# Substitutions in a minibinder against a Lachnospiraceae Hpt domain

The binder covers a mostly helical surface of its target, an Hpt domain-containing protein from Lachnospiraceae. Aromatic and other nonpolar side chains lie there alongside lysines, arginines and a short polar loop. The binder, 94 residues long, meets this surface with its fourth and fifth helices.

Target sequence: MDFLEAMQKIVPDVNRTLCRFSGNQKLWERFVKKFGDDPSYSDLGKAVEENDEEGIERMAHTLKGVAANMGFDPLSEACAKLVSAVRSKKTEEYAEDWTVIQEQHGKIMDVIKDL

Starting binder: SDARIETFIALIERAVREDDFEGARELQDALFSRFDDDKDRVERAFGRRLAENPEILDRLLDEFMRRAAELSDEYRARFFRLAAIAQSYIEARQ

Structure prediction before any mutation:
């Protein structure tokens, strides 16, 4: 699958994101490959499992930023919701917010695994 | 080429090799502040050096990913420009 075709499936605004990378598709590809190896998603999952609120906030905040830079806006928004829940001490929301993050992350990984 | 620019870049590369990423950021800020009337030349020189030292570029990319939410908008925009220049030099050699 062509890289830009793949990004159309998981990046809402491909043109804006490509402009962020100065129109350099190979640079964007390089970042997407590093996203696939980024430990913040798995570290977030461990923090959620352990109910480590500081870890959840830190890792969700990191993943939010990483996702935003790549153009993965749905994942970034999902991470922002979990960050807000932790800061507001809405412990009952953590599991559902994490589920949405897992769903969005999985969609991205399903697309980029074959690049 | 300007020897002062090259000296700053060498110090940044050393800081990166020593995992002193805060020092590397401070040196980058000093470099761009010192030559604020000639940012294009600085960006081209730094981008070329990153292309010549892909280990340094790779370490900076990893640090950028790790600290993405904490970096200022100005630093992020500058880093994307530097990385794009470096990537263009890499592509031209292939």
């Amino acid at each position: 699958m062509d890289f830009l075709e793949a990004m159309q499936k998981i990046v809402p605004d491909v043109n804006r994101t490509l402009c962020r990378f100065s129109g350099n598709q190979k640079l964007w590809e390089r970042f997407v490959k590093k996203f696939g190896d980024d430990p913040s998603y798995s570290d977030l999952g461990k923090a959620v499992e352990e109910n480590d609120e500081e870890g959840i906030e830190r890792m969700a905040h990191t993943l939010k930023g990483v996702a935003a830079n790549m153009g993965f806006d749905p994942l970034s928004e999902a991470c922002a919701k979990l960050v807000s829940a932790v800061r507001s001490k809405k412990t009952e929301e953590y599991a559902e917010d994490w589920t949405v993050i897992q769903e969005q992350h999985g969609k991205i990984m399903d697309v980029i695994k074959d690049l | 080429s300007d020897a002062r620019i090259e000296t700053f870049i060498a110090l940044i590369e050393r800081a990166v090799r020593e995992d002193d990423f805060e020092g590397a950021r401070e040196l980058q800020d000093a470099l761009f502040s010192r030559f604020d009337d000639d940012k294009d030349r600085v960006e081209r020189a730094f981008g070329r050096r990153l292309a010549e030292n892909p280990e340094i570029l790779d370490r900076l990319l990893d640090e950028f990913m790790r600290r993405a939410a904490e970096l200022s908008d100005e630093y992020r925009a500058r880093f994307f420009r530097l990385a794009a220049i470096a990537q263009s030099y890499i592509e031209a050699r292939q």

Every structure and outcome here is computed, with no experimental confirmation. Each mutant changes a binder residue and is compared with the working design, the best binder so far, which is initially the starting sequence.

## Leu57→Phe

Binder Leu57, in helix 4, lies against the target's Arg30. What does an aromatic ring do in its place?

Prediction: The mutant is a better predicted binder, and Phe57 enters the working design. The ring keeps the Arg30 contact, while binder Met65 loses touch with target Met70. A flat aromatic face may suit arginine's long chain and planar charged group better than leucine does.

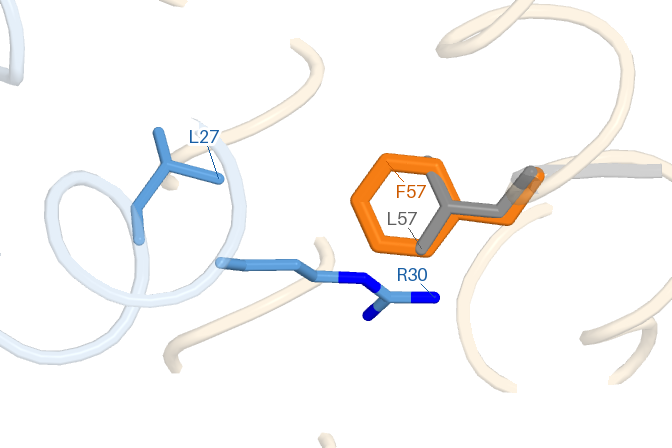
Leu57→Phe beside target Leu27 and Arg30, with the old side chain gray, the new one orange and target residues blue. Dashes in these pictures mark polar contacts in a single prediction; only those that persist from model to model count as bonds in the text.

## Phe64→Tyr

Binder Phe64, in helix 4, rests against target Phe31. How does adding a hydroxyl affect the design?

Prediction: This is a far poorer predicted binder, so Phe64 stays. Tyrosine retains the Phe31 contact and hydrogen-bonds to target Asn69, but binder Ala68 loses contact with target Val66. In this setting, accommodating the hydroxyl may disturb the neighboring packing.

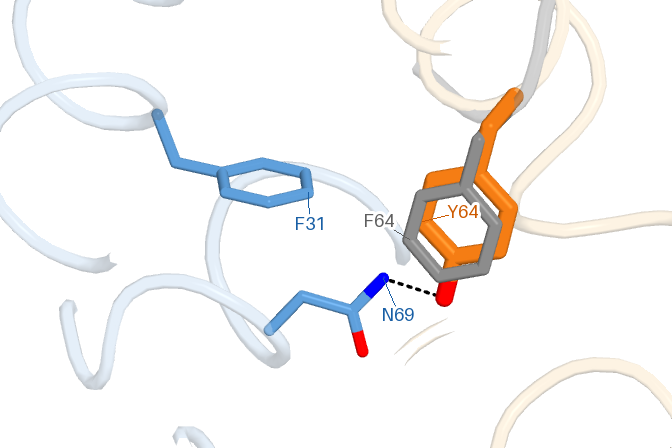
Phe64→Tyr with target Phe31 and Asn69.

## Phe64→Leu

Leucine is also nonpolar, but smaller and without a ring. What happens when it replaces binder Phe64 against target Phe31?

Prediction: The result is a poorer predicted binder and is set aside. Leu64 still meets Phe31, and the backbone of binder Ala84 gains a hydrogen bond to target Asn24. Leucine probably fills the space beside Phe31 less well than a ring.

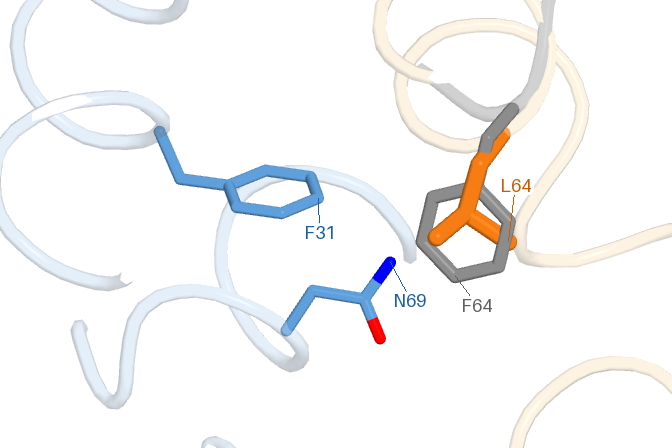
Phe64→Leu with target Phe31 and Asn69.

## Arg66→Lys

Binder Arg66, in helix 4, only grazes target Thr62. Does it matter which positive side chain sits here?

Prediction: The mutant is about as good a predicted binder, and the working design keeps Arg66. Lysine brushes Thr62 just as lightly. With the charge preserved and so little contact, the interface presumably changes little.

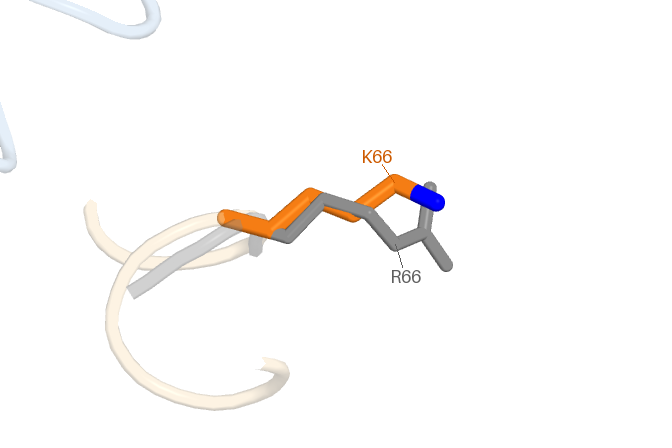
Arg66→Lys, with no target residue close enough to be drawn.

## Asp58→Arg

Binder Asp58, in helix 4, forms a salt bridge with target Lys34. What follows from reversing its charge?

Prediction: The reversal gives a poorer predicted binder, and Asp58 remains. Arg58 puts a positive charge near Lys34, so repulsion in place of attraction is the likely cause. Contacts gained elsewhere, from binder Met65 to target Met70 and binder Phe79 to target Phe31, do not make up for it.

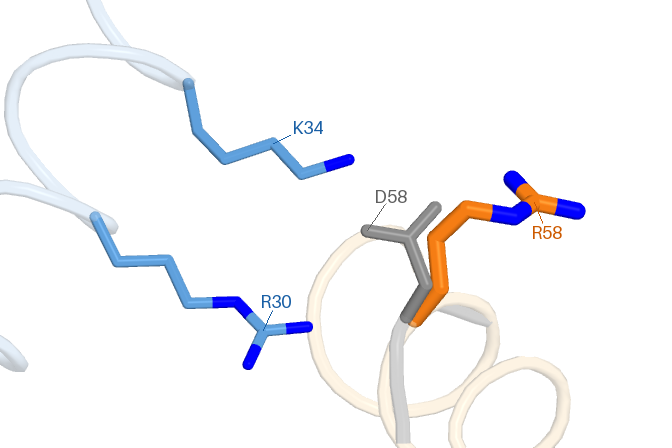
Asp58→Arg with target Arg30 and Lys34.

## Ala68→Arg

Binder Ala68, in helix 4, sits against target Gly65 and Val66. How does a long, charged side chain fare here?

Prediction: It makes a far poorer predicted binder and is dropped. Arg68 touches Val66 but not Gly65, and binder Ala69 loses target His61, although binder Met65 and Phe79 gain contacts with target Met70 and Phe31, respectively. Arginine is probably too long and polar for a spot where the helices approach closely.

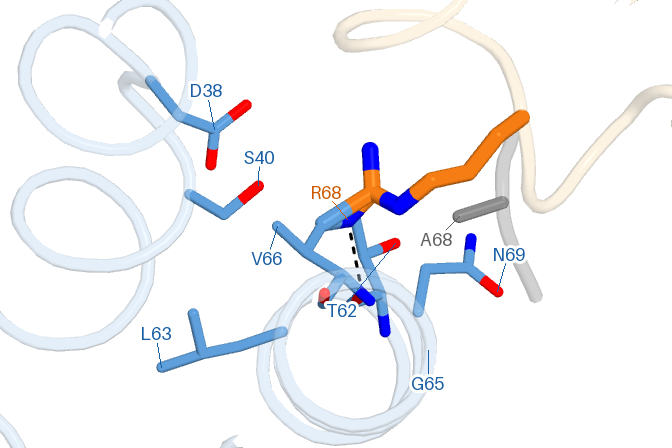
Ala68→Arg with target Asp38, Ser40, Thr62, Leu63, Gly65, Val66 and Asn69.

## Phe79→Lys

Binder Phe79, in helix 5, makes only glancing contact with target Phe31. What is the effect of trading its ring for a charged chain?

Prediction: The two designs are roughly level as predicted binders, and Phe79 is retained. Lys79 has no consistent target contact, which suggests that this position contributes little directly. Binder Ala68 also loses target Gly65 and Val66, so the contacts do not fully explain the tie.

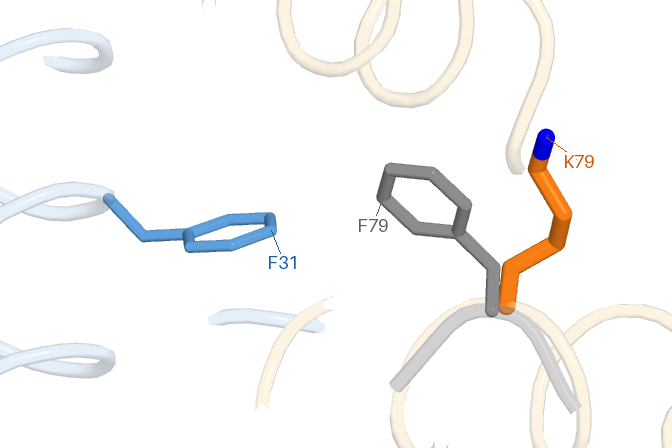
Phe79→Lys with target Phe31.

## Leu61→Phe

Binder Leu61, in helix 4, nestles among target Arg30, Phe31 and Lys34. What does a larger, aromatic side chain do there?

Prediction: Phe61 yields a poorer predicted binder, so leucine stays. The ring reaches the same residues and binder Phe79 gains contact with target Phe31, but binder Met65 loses target Phe35. The added bulk may crowd a site that leucine already fills.

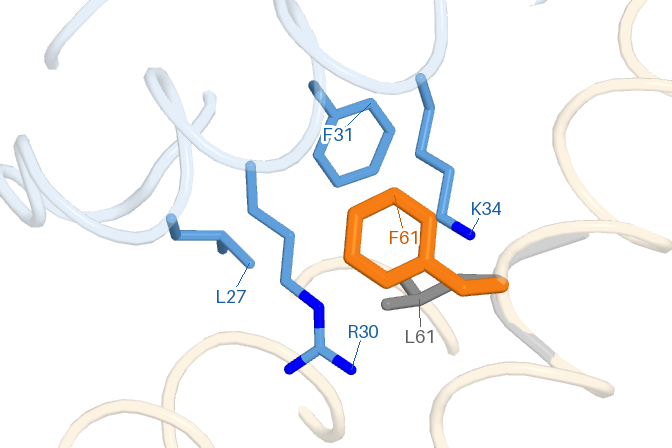
Leu61→Phe with target Leu27, Arg30, Phe31 and Lys34.

## Ala83→Leu

Binder Ala83, in helix 5, touches target Leu27. How does the design respond to more nonpolar bulk here?

Prediction: The mutant is a poorer predicted binder and is not kept. Leu83 reaches target Phe31 as well as Leu27, and binder Met65 regains target Met70. The added contacts do not explain the decline, though leucine may be too large to let the helix settle comfortably.

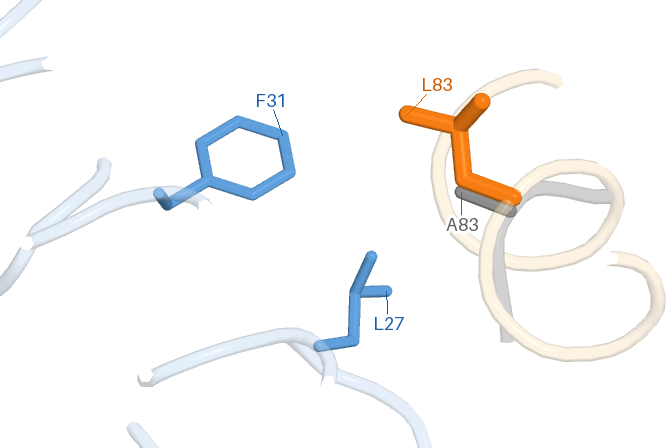
Ala83→Leu with target Leu27 and Phe31.

## Ala84→Leu

Binder Ala84, in helix 5, lightly brushes target Phe21, Leu27 and the loop residues Ser22 and Asn24. What happens with leucine in this space?

Prediction: A far poorer predicted binder results, and Ala84 stays. Leu84 presses against Ser22, Asn24 and Leu27. Binder Ala69 gains target Thr62 and binder Glu91 hydrogen-bonds to Asn24, while binder Ala68 loses target Gly65 and Val66. Such widespread changes suggest that bulk against the polar loop shifts the whole binder.

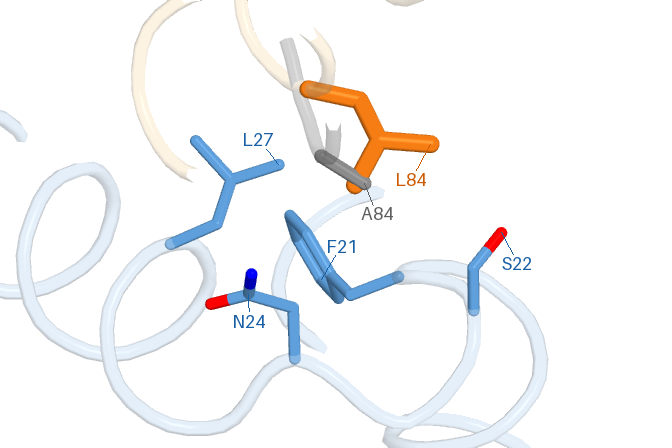
Ala84→Leu with target Phe21, Ser22, Asn24 and Leu27.

## Phe80→Leu

Binder Phe80, in helix 5, contacts target Arg20, Phe21, Phe31 and Asn69. How does a smaller nonpolar residue compare?

Prediction: Leucine makes a better predicted binder and joins Phe57 in the working design. It keeps Arg20, Phe21 and Phe31 but gives up Asn69. The backbone of binder Ala84 gains a hydrogen bond to target Asn24, while binder Ala68 loses target Val66. The smaller side chain may let helix 5 sit more snugly by the loop.

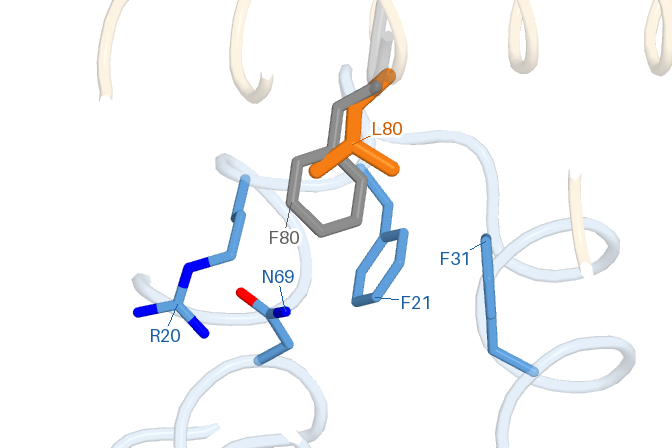
Phe80→Leu with target Arg20, Phe21, Phe31 and Asn69.

## Phe64→Leu alongside Leu80

Binder Phe64 now touches both Phe31 and Asn69 of the target. What does leucine do in these surroundings?

Prediction: Once again it gives a poorer predicted binder, and Phe64 remains. Leu64 holds on to Phe31 but misses Asn69. Its decline in both backgrounds suggests that this position needs the reach and flat surface of a ring.

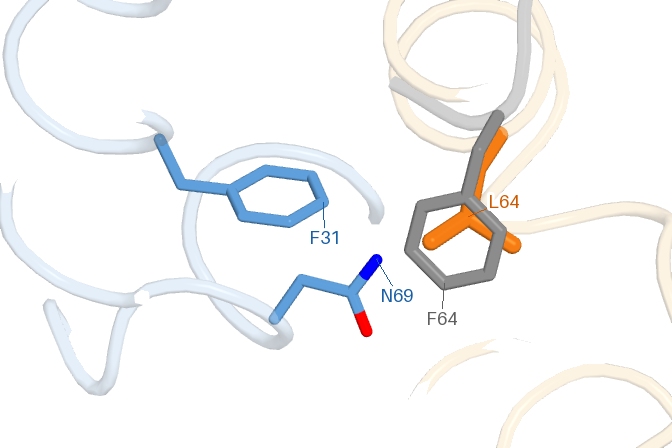
Phe64→Leu in the Leu80 design, with target Phe31 and Asn69.

## Asp62→Tyr

Binder Asp62, in helix 4, forms a salt bridge with target Lys34. What comes of exchanging it for a large, neutral aromatic?

Prediction: The exchange produces a far poorer predicted binder and is discarded. Tyr62 lies against target Asp38 and Pro39, and the salt bridge is gone. Binder Asp58 gains close contact with Lys34, but binder Leu61 loses it. Binder Leu80 also loses target Arg20, and binder Ala84 its hydrogen bond to target Asn24. The charge pair probably helps position the wider interface.

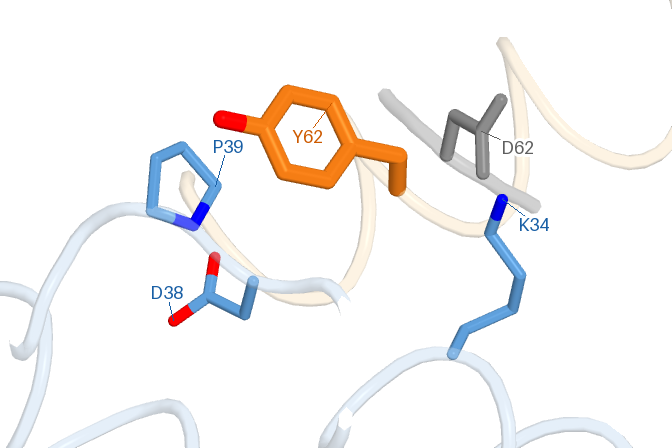
Asp62→Tyr with target Lys34, Asp38 and Pro39.

## Ala83→Gly

Binder Ala83 meets target Leu27 with just a methyl group. What does removing it do?

Prediction: Glycine leaves a poorer predicted binder, so Ala83 is kept. Gly83 scarcely reaches Leu27, and glycine also tends to destabilize helices. Since leucine fared worse too, alanine appears well matched to this gap.

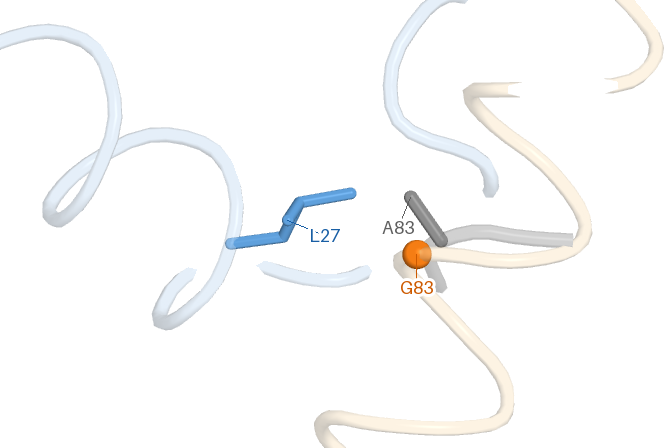
Ala83→Gly with target Leu27.

## Arg81→Tyr

Binder Arg81, in helix 5, skims target Ser22. Does an uncharged aromatic behave differently?

Prediction: The mutant is neither a better nor a poorer predicted binder to any clear degree, and Arg81 stays. Tyr81 makes the same faint contact with Ser22. The position probably lies too far toward the rim for this change to matter.

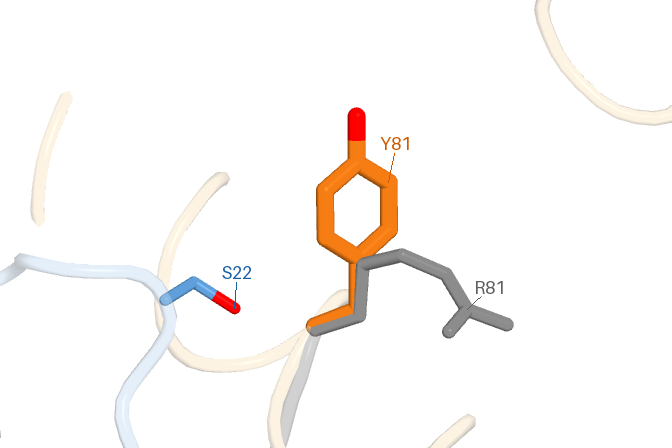
Arg81→Tyr with target Ser22.

## Ala68→Val

In the working design, binder Ala68 contacts target Gly65. How does a short, branched side chain fare?

Prediction: Valine gives a better predicted binder and is carried forward with Phe57 and Leu80. It touches target Gly65, Val66 and Asn69. Glycine has no side chain and so leaves a shallow hollow, which valine plausibly fills without arginine's length or charge.

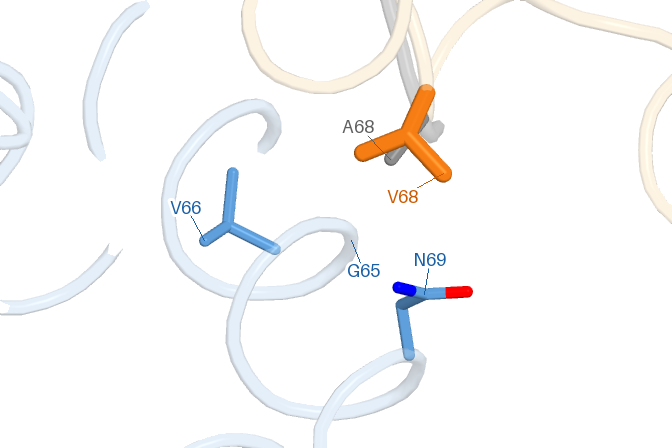
Ala68→Val with target Gly65, Val66 and Asn69.

## Phe64→Tyr alongside Val68 and Leu80

Binder Phe64 still lies against target Phe31 and Asn69. What does the hydroxyl do now that nearby binder residues have changed?

Prediction: This time the mutant is a comparable predicted binder, and the working design keeps Phe64. Tyr64 preserves both contacts and hydrogen-bonds to Asn69. Val68, Leu80 or both may help accommodate it, but their effects are not separated. The same substitution can be costly in one background and neutral in another.

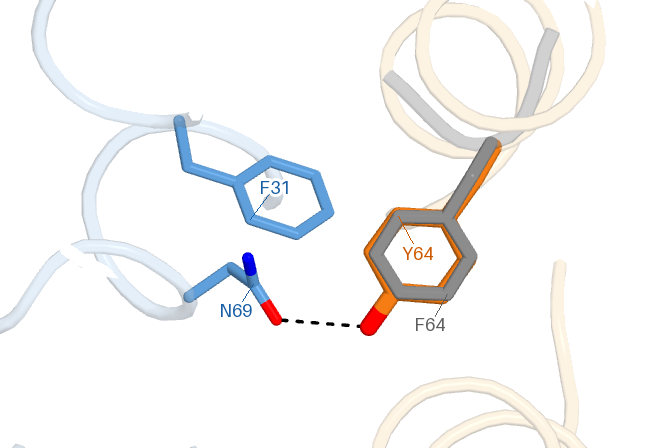
Phe64→Tyr in the Val68 and Leu80 design, with target Phe31 and Asn69.

## Leu57→Phe + Ala68→Val + Phe80→Leu

The best design overall carries these three substitutions. It is a far better predicted binder than the starting sequence, and its interface is modelled with confidence.

Final binder: SDARIETFIALIERAVREDDFEGARELQDALFSRFDDDKDRVERAFGRRLAENPEIFDRLLDEFMRRVAELSDEYRARFLRLAAIAQSYIEARQ

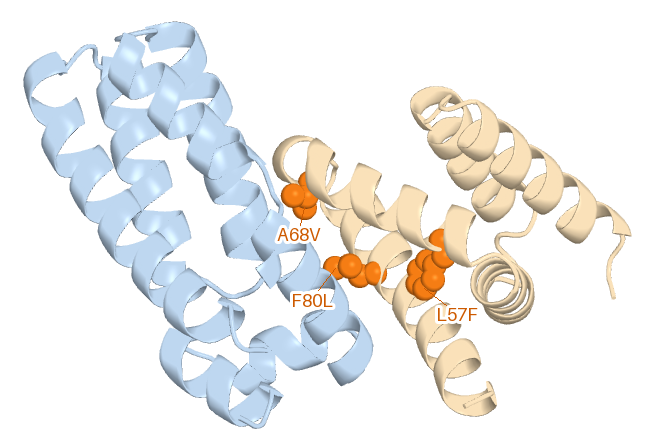
The final complex, with the target pale blue, the binder pale orange and the side chains that differ from the start as orange spheres.

## What this target wants from a binder

The predictions favor a closely fitted nonpolar center around target Phe31, supplied by binder Leu61, Phe64, Met65 and Leu80. Position 64 does best with a ring, whereas 61 and 80 prefer leucine to phenylalanine. Binder Phe57 provides an aromatic face for target Arg30, and compact Val68 suits target Gly65, Val66 and Asn69.

Around this center, the predictions favor acidic residues at binder positions 58 and 62. Both pair with target Lys34, and in the final model Asp58 also pairs with target Arg30. Alanine is preferred at binder positions 83 and 84, beside target Leu27 and the loop. Binder Gln87 and Ser88 hydrogen-bond to target Arg30 and Asn24, respectively, although neither they nor Met65 are varied here. Binder positions 66, 79 and 81 tolerate the substitutions tried.

The changes to avoid, by these predictions, are removing either acid, placing a long charged chain at 68, adding leucine's bulk at 83 or 84, and stripping 83 to glycine. Extra contacts or hydrogen bonds alone do not make a better predicted binder: each side chain has to suit the space and charge around it.